The starting design is a 72-residue minibinder against a DUF4178 domain-containing protein from the Terrabacteria group. It rests its first strand and fourth helix against the target's strands and an adjoining loop. All structures and binding effects here are inferred by computation, not observed.

Target sequence: MENIFIKLSNYGFHDTKITSISCSDLEVKIKFDDGIYFLDENGKEANLSNPVELILKINSSFDSSLNSFEIREYGRKMEYIELSQFQKYLVKNPFNIAMNYYSDFNNSILFDGGFPNKQIFLSIEGVEDVSIVNII

Starting sequence: MRRRRFFFYAQGGEPNGEAAEEVLGEFEASPVYKRLSEEQREQVRDFMSAMRFVSDPNAARFFLEKFLRYLQ

The predicted pose of the binder on its target:
């Protein structure tokens, strides 16, 4: 089976903003109203895209819950928050992505980012397929 | 685990391995590590070695927690 995140290899999420997230059935949809980067042949950020939506198709044997963590101070423990709470934060501010990671042992994407005064790990596991589509 | 393709497209920093080393040292001293088989310990060390692109120790701890669930 091919690494499904190869489809994202020409895109960069560093310093981009999540503006909306929803989860229904076996799909997680993440909007980037300000776009994401195209990466050049050296892996460096080049042009910003138009607004796009990242669509993650979740394996049917995986519950479509999101794992979110909030880290406020040096040495503090992370706490799980629910998708609904994360969505409430998005009403006030976009989620700024500081770093992102792909992991193939559990087919996951981790967005390490935050809101003002909040660091949050947004992790989606059990990803079976990915696509990026333009927002009209 | 025969082939591990961890963190192929890490973004936002240069790799140096310090976070992974810190977290591995903490874990190797823990009762959880001591209960692992030698094969599982090797898998953990290989996993942590692949996390050299993870610059935040909290992200490294997060991934280690997820990996330990995978081993069970």
């Amino acid at each position: 089976m091919e690494n499904i995140f190869i489809k994202l290899s020409n895109y960069g999420f560093h310093d981009t903003k999540i503006t909306s997230i929803s989860c229904s059935d076996l799909e997680v949809k993440i909007k980037f109203d300000d776009g994401i980067y195209f990466l050049d042949e050296n892996g460096k950020e080049a042009n910003l895209s138009n607004p796009v939506e990242l669509i993650l198709k979740i394996n049917s044997s995986f519950d479509s819950s999101l794992n979110s963590f909030e880290i406020r101070e040096y040495g503090r423990k992370m706490e799980y928050i629910e998708l609904s709470q994360f969505q409430k934060y998005l009403v006030k501010n976009p989620f700024n992505i500081a770093m992102n990671y792909y992991s193939d042992f559990n087919n996951s994407i981790l967005f390490d980012g935050g809101f003002p005064n909040k660091q949050i790990f947004l992790s989606i596991e059990g990803v079976e397929d990915v696509s990026i589509v333009n927002i009209i | 685990m025969r082939r591990r393709r961890f963190f192929f497209y890490a973004q936002g920093g240069e790799p140096n391995g310090e976070a992974a080393e810190e977290v591995l040292g903490e874990f190797e001293a823990s009762p959880v590590y001591k209960r692992l088989s030698e094969e599982q310990r090797e898998q953990v060390r290989d996993f942590m070695s692949a996390m050299r692109f993870v610059s935040d120790p909290n992200a490294a701890r997060f991934f280690l927690e997820k990996f330990l669930r995978y081993l069970q």

On the binder's strand, Y9 and A10 lie against target Y102 and Y101. On its fourth helix, F62 and F63 cover the area around target L110, and K66 forms a salt bridge with target E125. Binder F6, F47, F67 and Y70 gather around target F105. This is the first parent sequence, the best design so far, from which each variant is made and against which it is judged.

Q11→N/D56→W/F62→P/Y70→R probably impairs binding severely. The variant cannot be placed reliably on the target, so its contacts are unknown. Proline at binder 62 removes a ring from target L110, F121 and S123 and could disrupt the helix, but the other substitutions may share the blame.

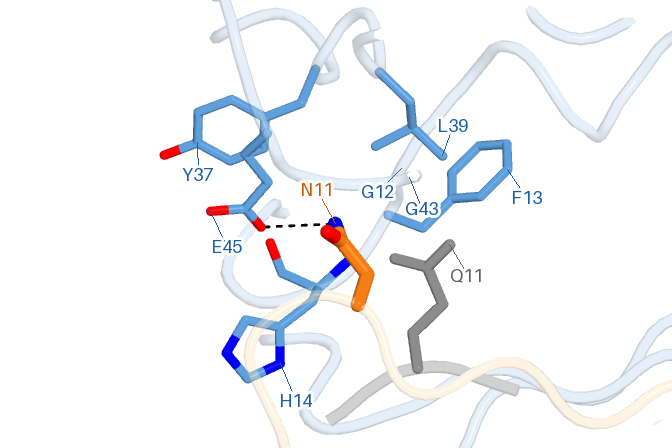
Binder Q11→N near target G12, F13, H14 and L39, with the old side chain gray, the new one orange and target residues blue. In every panel, a dashed line is a polar contact in that particular model; a bond that most other predictions lack is treated as absent in the text.

F7→W/Y70→E modifies the binder next, and its predicted affinity rises. Binder F7 only grazed target Y102, whereas W7 lies against target N3, Y102, S103 and D104 and hydrogen bonds with the last two, partly through the backbone. Binder E70 keeps the contact with target F105 and adds a hydrogen bond to target N106. Either substitution could supply the gain, and both enter the parent sequence.

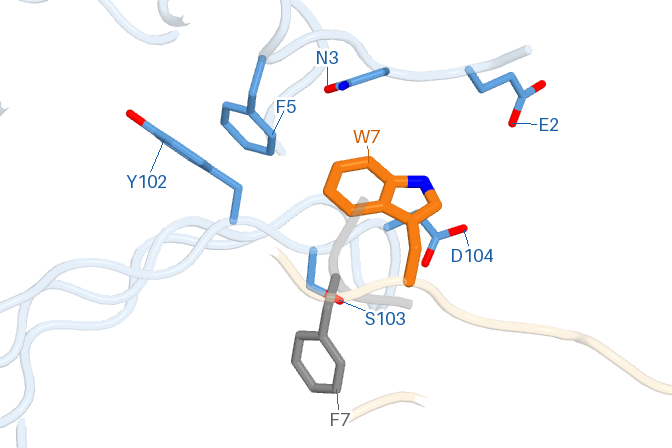
Binder F7→W near target N3, Y102, S103 and D104, with the old binder overlaid on the new pose.

Modelled engagement of the target by the D56→S/R69→E variant wanes sharply. Serine removes a like-charge pairing with target D112 but makes little contact itself. Binder R69 had a salt bridge to target E70 and a hydrogen bond to target Y80, and glutamate keeps neither. Those losses may outweigh any relief at binder 56, and the parent sequence stands.

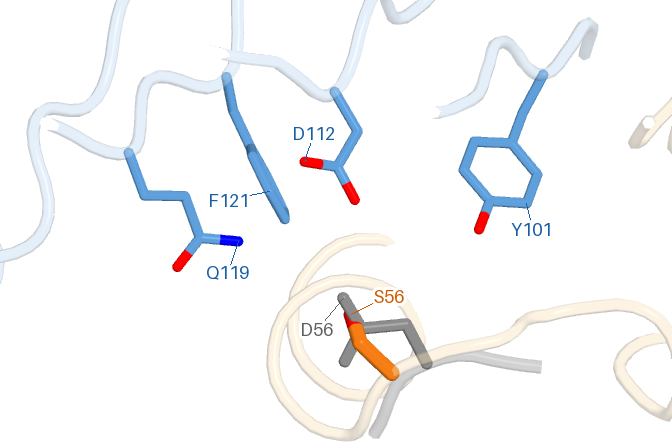
Binder D56→S near target Y101, D112, Q119 and F121.

In silico, the Q11→T variant's affinity falls far below that of the parent sequence. Binder Q11 reached target L39, while threonine only brushes target H14, M99 and N100. Hydrogen bonds from binder W7 to target S103 and binder E70 to target N106 also disappear. A short, branched side chain seems a poor fit here.

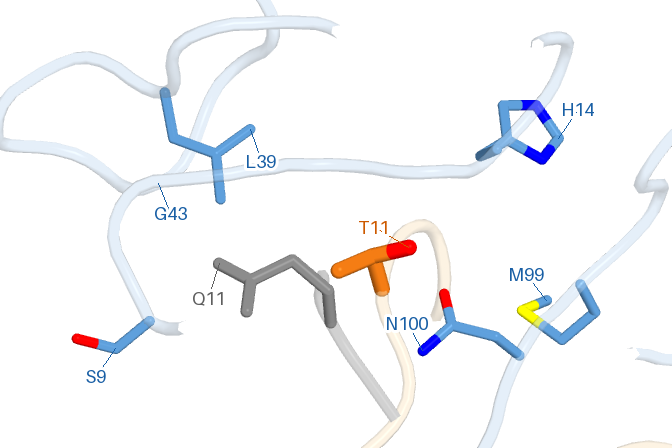
Binder Q11→T near target H14, L39, M99 and N100.

The predicted effect of W7→K on binding is strongly negative. Lysine retains the backbone pairing with target D104 but gives up target N3, Y102 and S103. A positive charge beside an aspartate might look attractive, yet this site appears to need the broad surface of the indole ring.

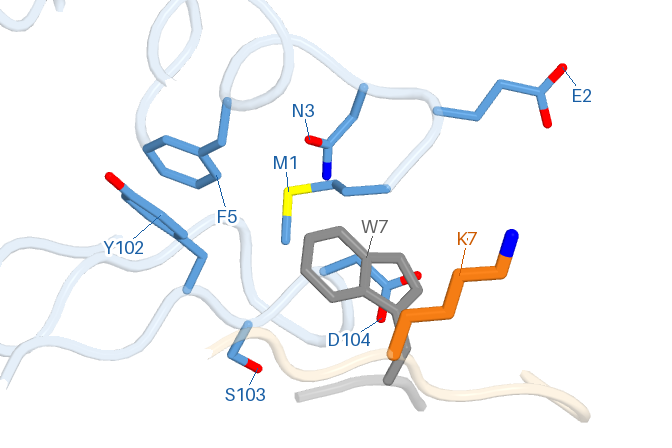
Binder W7→K near target N3, F5, Y102, S103 and D104.

A10→G probably impairs binding. The binder loses its contact with target Y101, and nearby W7 loses hydrogen bonds to target S103 and D104. Glycine both removes a methyl group and makes the backbone more flexible, which may loosen the strand.

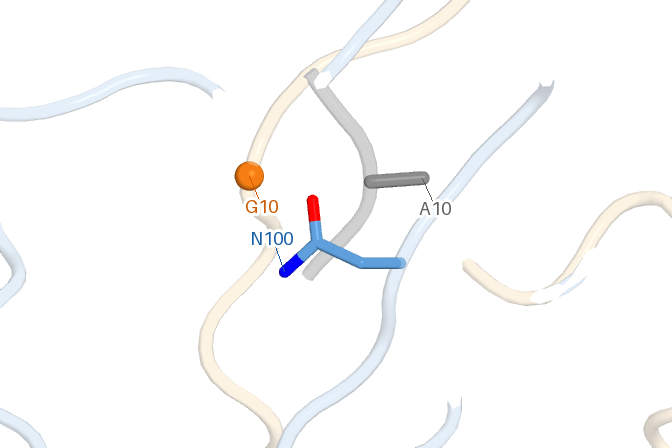
Binder A10→G near target N100, with the old binder overlaid on the new pose.

With A10→L/Q11→D/K66→L/F67→L, the binder's computed affinity falls steeply. No dependable bound arrangement emerges. The substitutions enlarge the residue facing target Y101, shorten the one reaching target L39, remove the charge paired with target E70 and E125, and take a ring from target F105. Their effects cannot be separated.

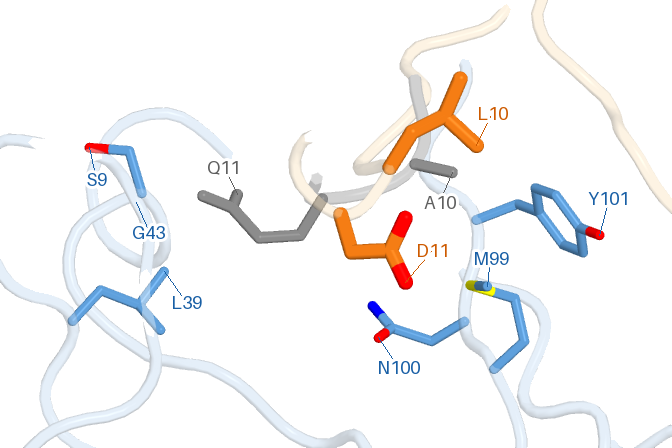
Binder Q11→D and A10→L near target L39, M99, N100 and Y101, with the variant overlaid on the parent's pose.

Predicted engagement by the W7→F/V32→A variant drops markedly. Phenylalanine only skims target Y102 and S103, and the hydrogen bonds of binder W7 are gone, suggesting that a smaller aromatic ring is not enough. Binder 32 has no lasting target contact as either residue, although an effect on the fold remains possible.

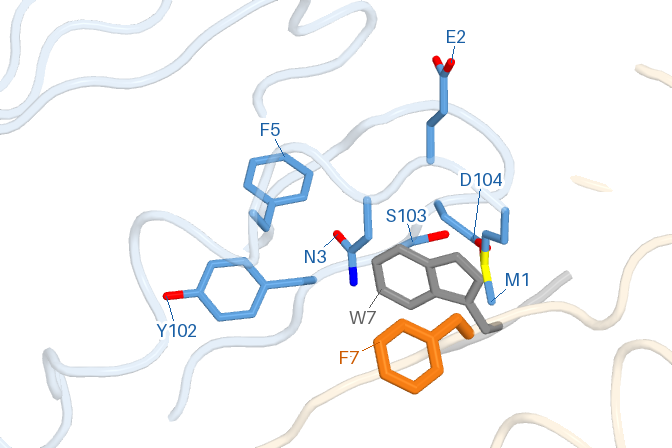
Binder W7→F near target N3, Y102, S103 and D104.

In silico, the Q11→I variant's affinity declines relative to the parent sequence. Isoleucine makes only glancing contact with target H14, L39, M99 and N100. Binder A59 gains target F121, but binder W7 loses target S103. Like threonine, isoleucine branches close to the backbone, and it lacks glutamine's polar tip.

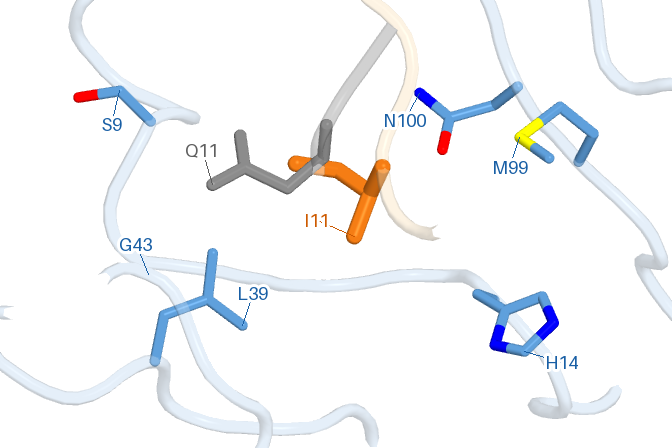
Binder Q11→I near target H14, L39, M99 and N100.

The computed effect of Q11→E/S55→N/N58→R/F63→W on binding is positive. Binder E11 settles against target G12, H14 and N100, hydrogen bonds to the backbone of target F13 and H14, and pairs its own backbone with target N100. A carboxylate suits backbone NH groups, which may offset the like charge of nearby target E45.

Binder W63 keeps target Y101 and L110 and extends to F105. Binder R58 keeps target F121 but loses the asparagine's hydrogen bond to Y74, and binder N55 makes no stable contact. E11 and W63 are plausible contributors, though neither is tested alone. All four substitutions join the parent sequence.

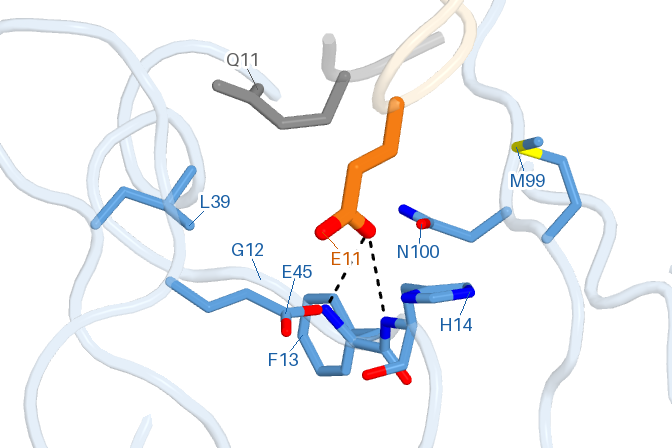
Binder Q11→E near target G12, F13, H14, E45 and N100.

E11→S/R69→E probably weakens binding greatly. Serine still hydrogen bonds with target N100 but does not reach the backbone of target F13 and H14. Binder 69 again loses its salt bridge to target E70, and binder K66 loses its bridge to target E125. Both designs carrying R69→E fare badly, though each includes another substitution.

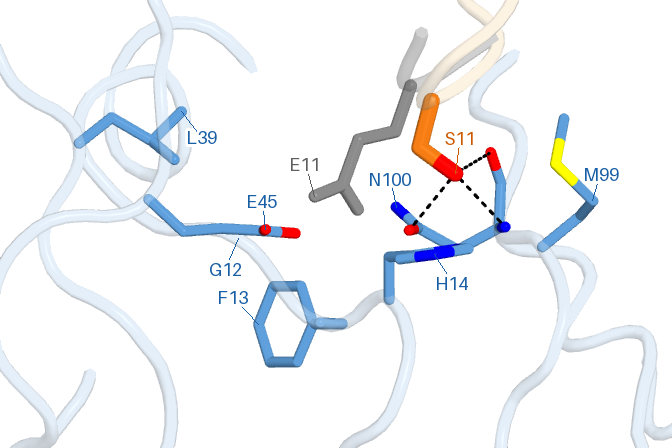
Binder E11→S near target F13, H14, M99 and N100.

Through F53→E, the binder is modified in a loop, and its predicted affinity rises. Neither residue touches the target consistently, so contacts do not explain the gain. A charged side chain may simply suit this loop better than a hydrophobic ring. The substitution is carried into the parent sequence.

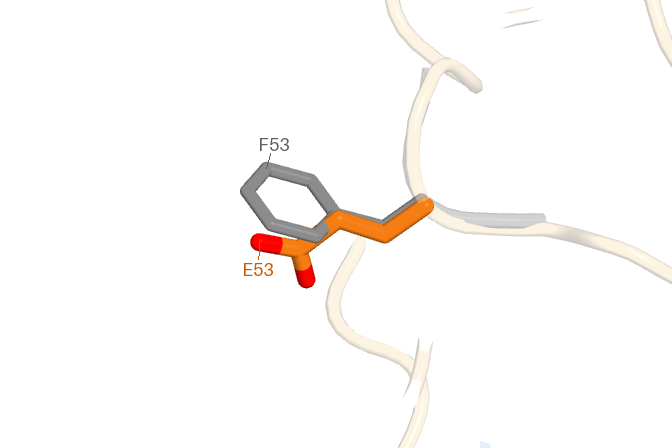
Binder F53→E, with no target residue close enough to be drawn.

Modelled engagement by the A59→V variant persists essentially unchanged. Valine keeps target Y101 and adds L110 and F121. There seems to be room for it, but the extra contact brings no clear benefit, and the parent sequence keeps alanine.

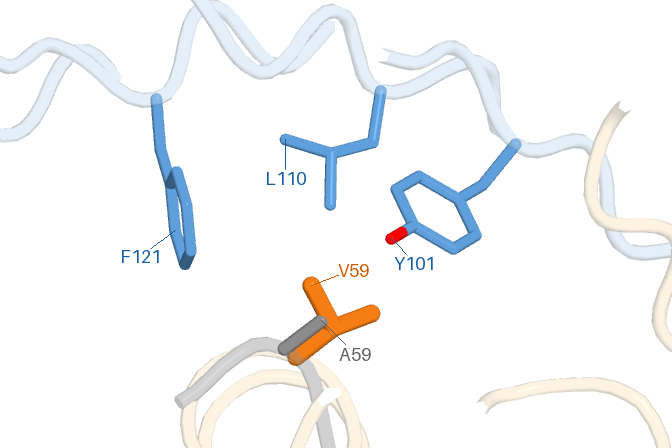
Binder A59→V near target Y101, L110 and F121.

In silico, the A10→R variant's affinity declines sharply. Arginine keeps target Y101 and adds M99, while binder F6 loses target D104 and binder K66 loses target F105. The local contacts hardly explain so large a drop, though a long, charged side chain may shift how the strand sits.

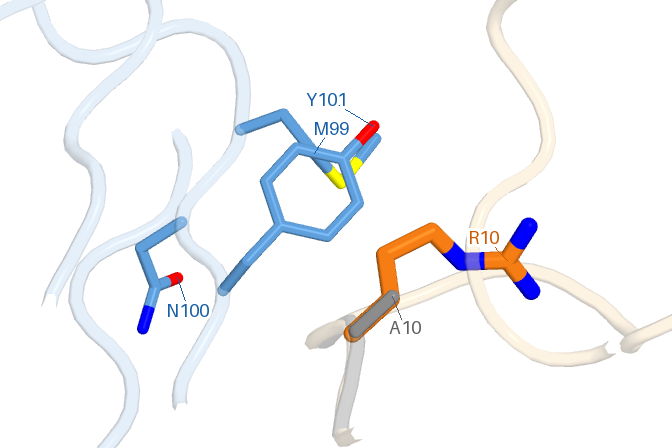
Binder A10→R near target M99, N100 and Y101.

The expected effect of A29→K/R58→N/F67→Y/E70→Y on binding is negative. In the current parent, binder R58 touches target Y74 and F121 and hydrogen bonds to Q119, whereas asparagine keeps only F121. Tyrosines at binder 67 and 70 still meet target F105, but the hydrogen bond to target N106 is lost. Binder 29 stays out of contact. The missing polar interactions are a possible cause.

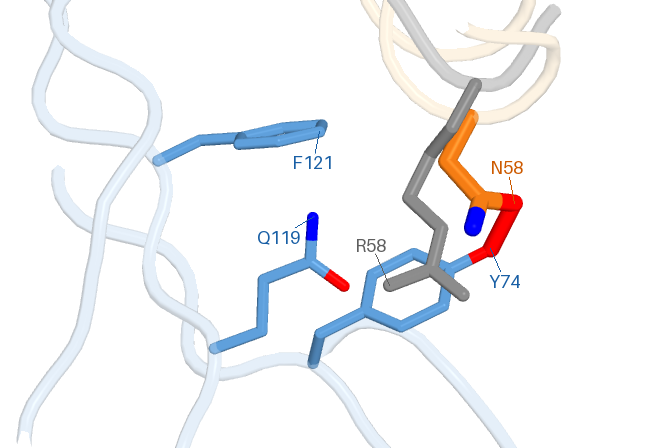
Binder R58→N near target Y74, Q119 and F121.

K66→F probably impairs binding substantially. The ring touches target F105, N106 and E125, but cannot replace the lysine's salt bridges to target E70 and E125. Binder W63 also loses target F105. This acidic patch appears to need a positive partner more than added hydrophobic surface.

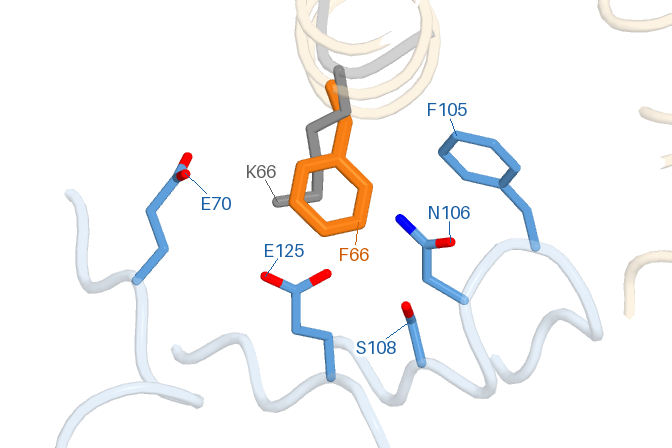
Binder K66→F near target E70, F105, N106 and E125.

When F6→S/W63→L alters the binder, its predicted affinity falls greatly. The complex cannot be modelled with confidence. Binder F6 had covered target D104 and F105, and binder W63 had spanned target S103, F105, S108 and L110. Stripping both rings from around target F105 likely undermines the interface, though their shares are unknown.

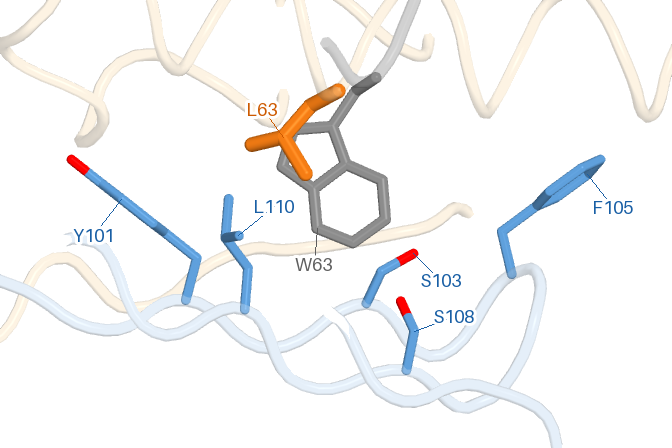
Binder W63→L near target Y101, S103, F105, S108 and L110.

The best design overall is the parent sequence carrying F7→W/Q11→E/F53→E/S55→N/N58→R/F63→W/Y70→E. It is predicted to bind far better than the starting design, and its interface is modelled with confidence.

Final sequence: MRRRRFWFYAEGGEPNGEAAEEVLGEFEASPVYKRLSEEQREQVRDFMSAMREVNDPRAARFWLEKFLRELQ

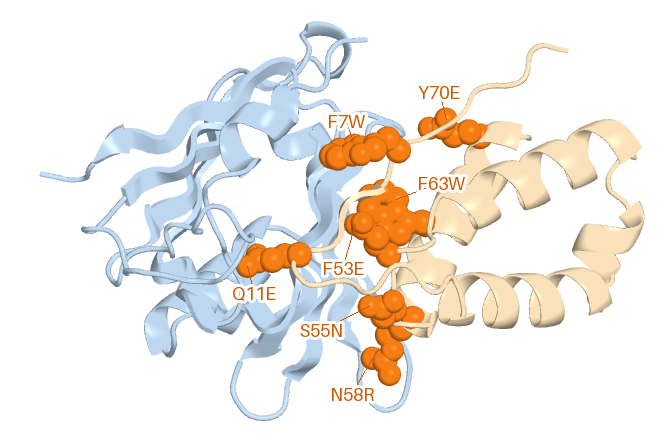
The whole final complex, with the target pale blue, the binder pale orange and side chains that differ from the start as orange spheres.

Along the binder's first strand and its flanking loops, the predictions favor backbone pairing with target N100, Y102 and D104. They favor tryptophan at binder 7, alanine at 10 against target Y101, and a long, polar side chain at 11, with glutamate reaching the backbone of target F13 and H14. Around target F105, L110 and F121, the favored design places aromatic rings at binder 6, 47, 62, 63 and 67, although not all are tested individually. Binder 59 accepts alanine or valine.

Around this hydrophobic center, the predictions favor lysine at binder 66 for target E70 and E125, and glutamate at binder 53, away from the target. Combined substitutions give weaker support for R69 beside target E70, R58 beside target Q119 and binder E70 beside target N106. The predictions disfavor smaller side chains at binder 7, glycine or arginine at 10, short or branched residues at 11, and trading the salt bridges of the fourth helix for hydrophobic contact.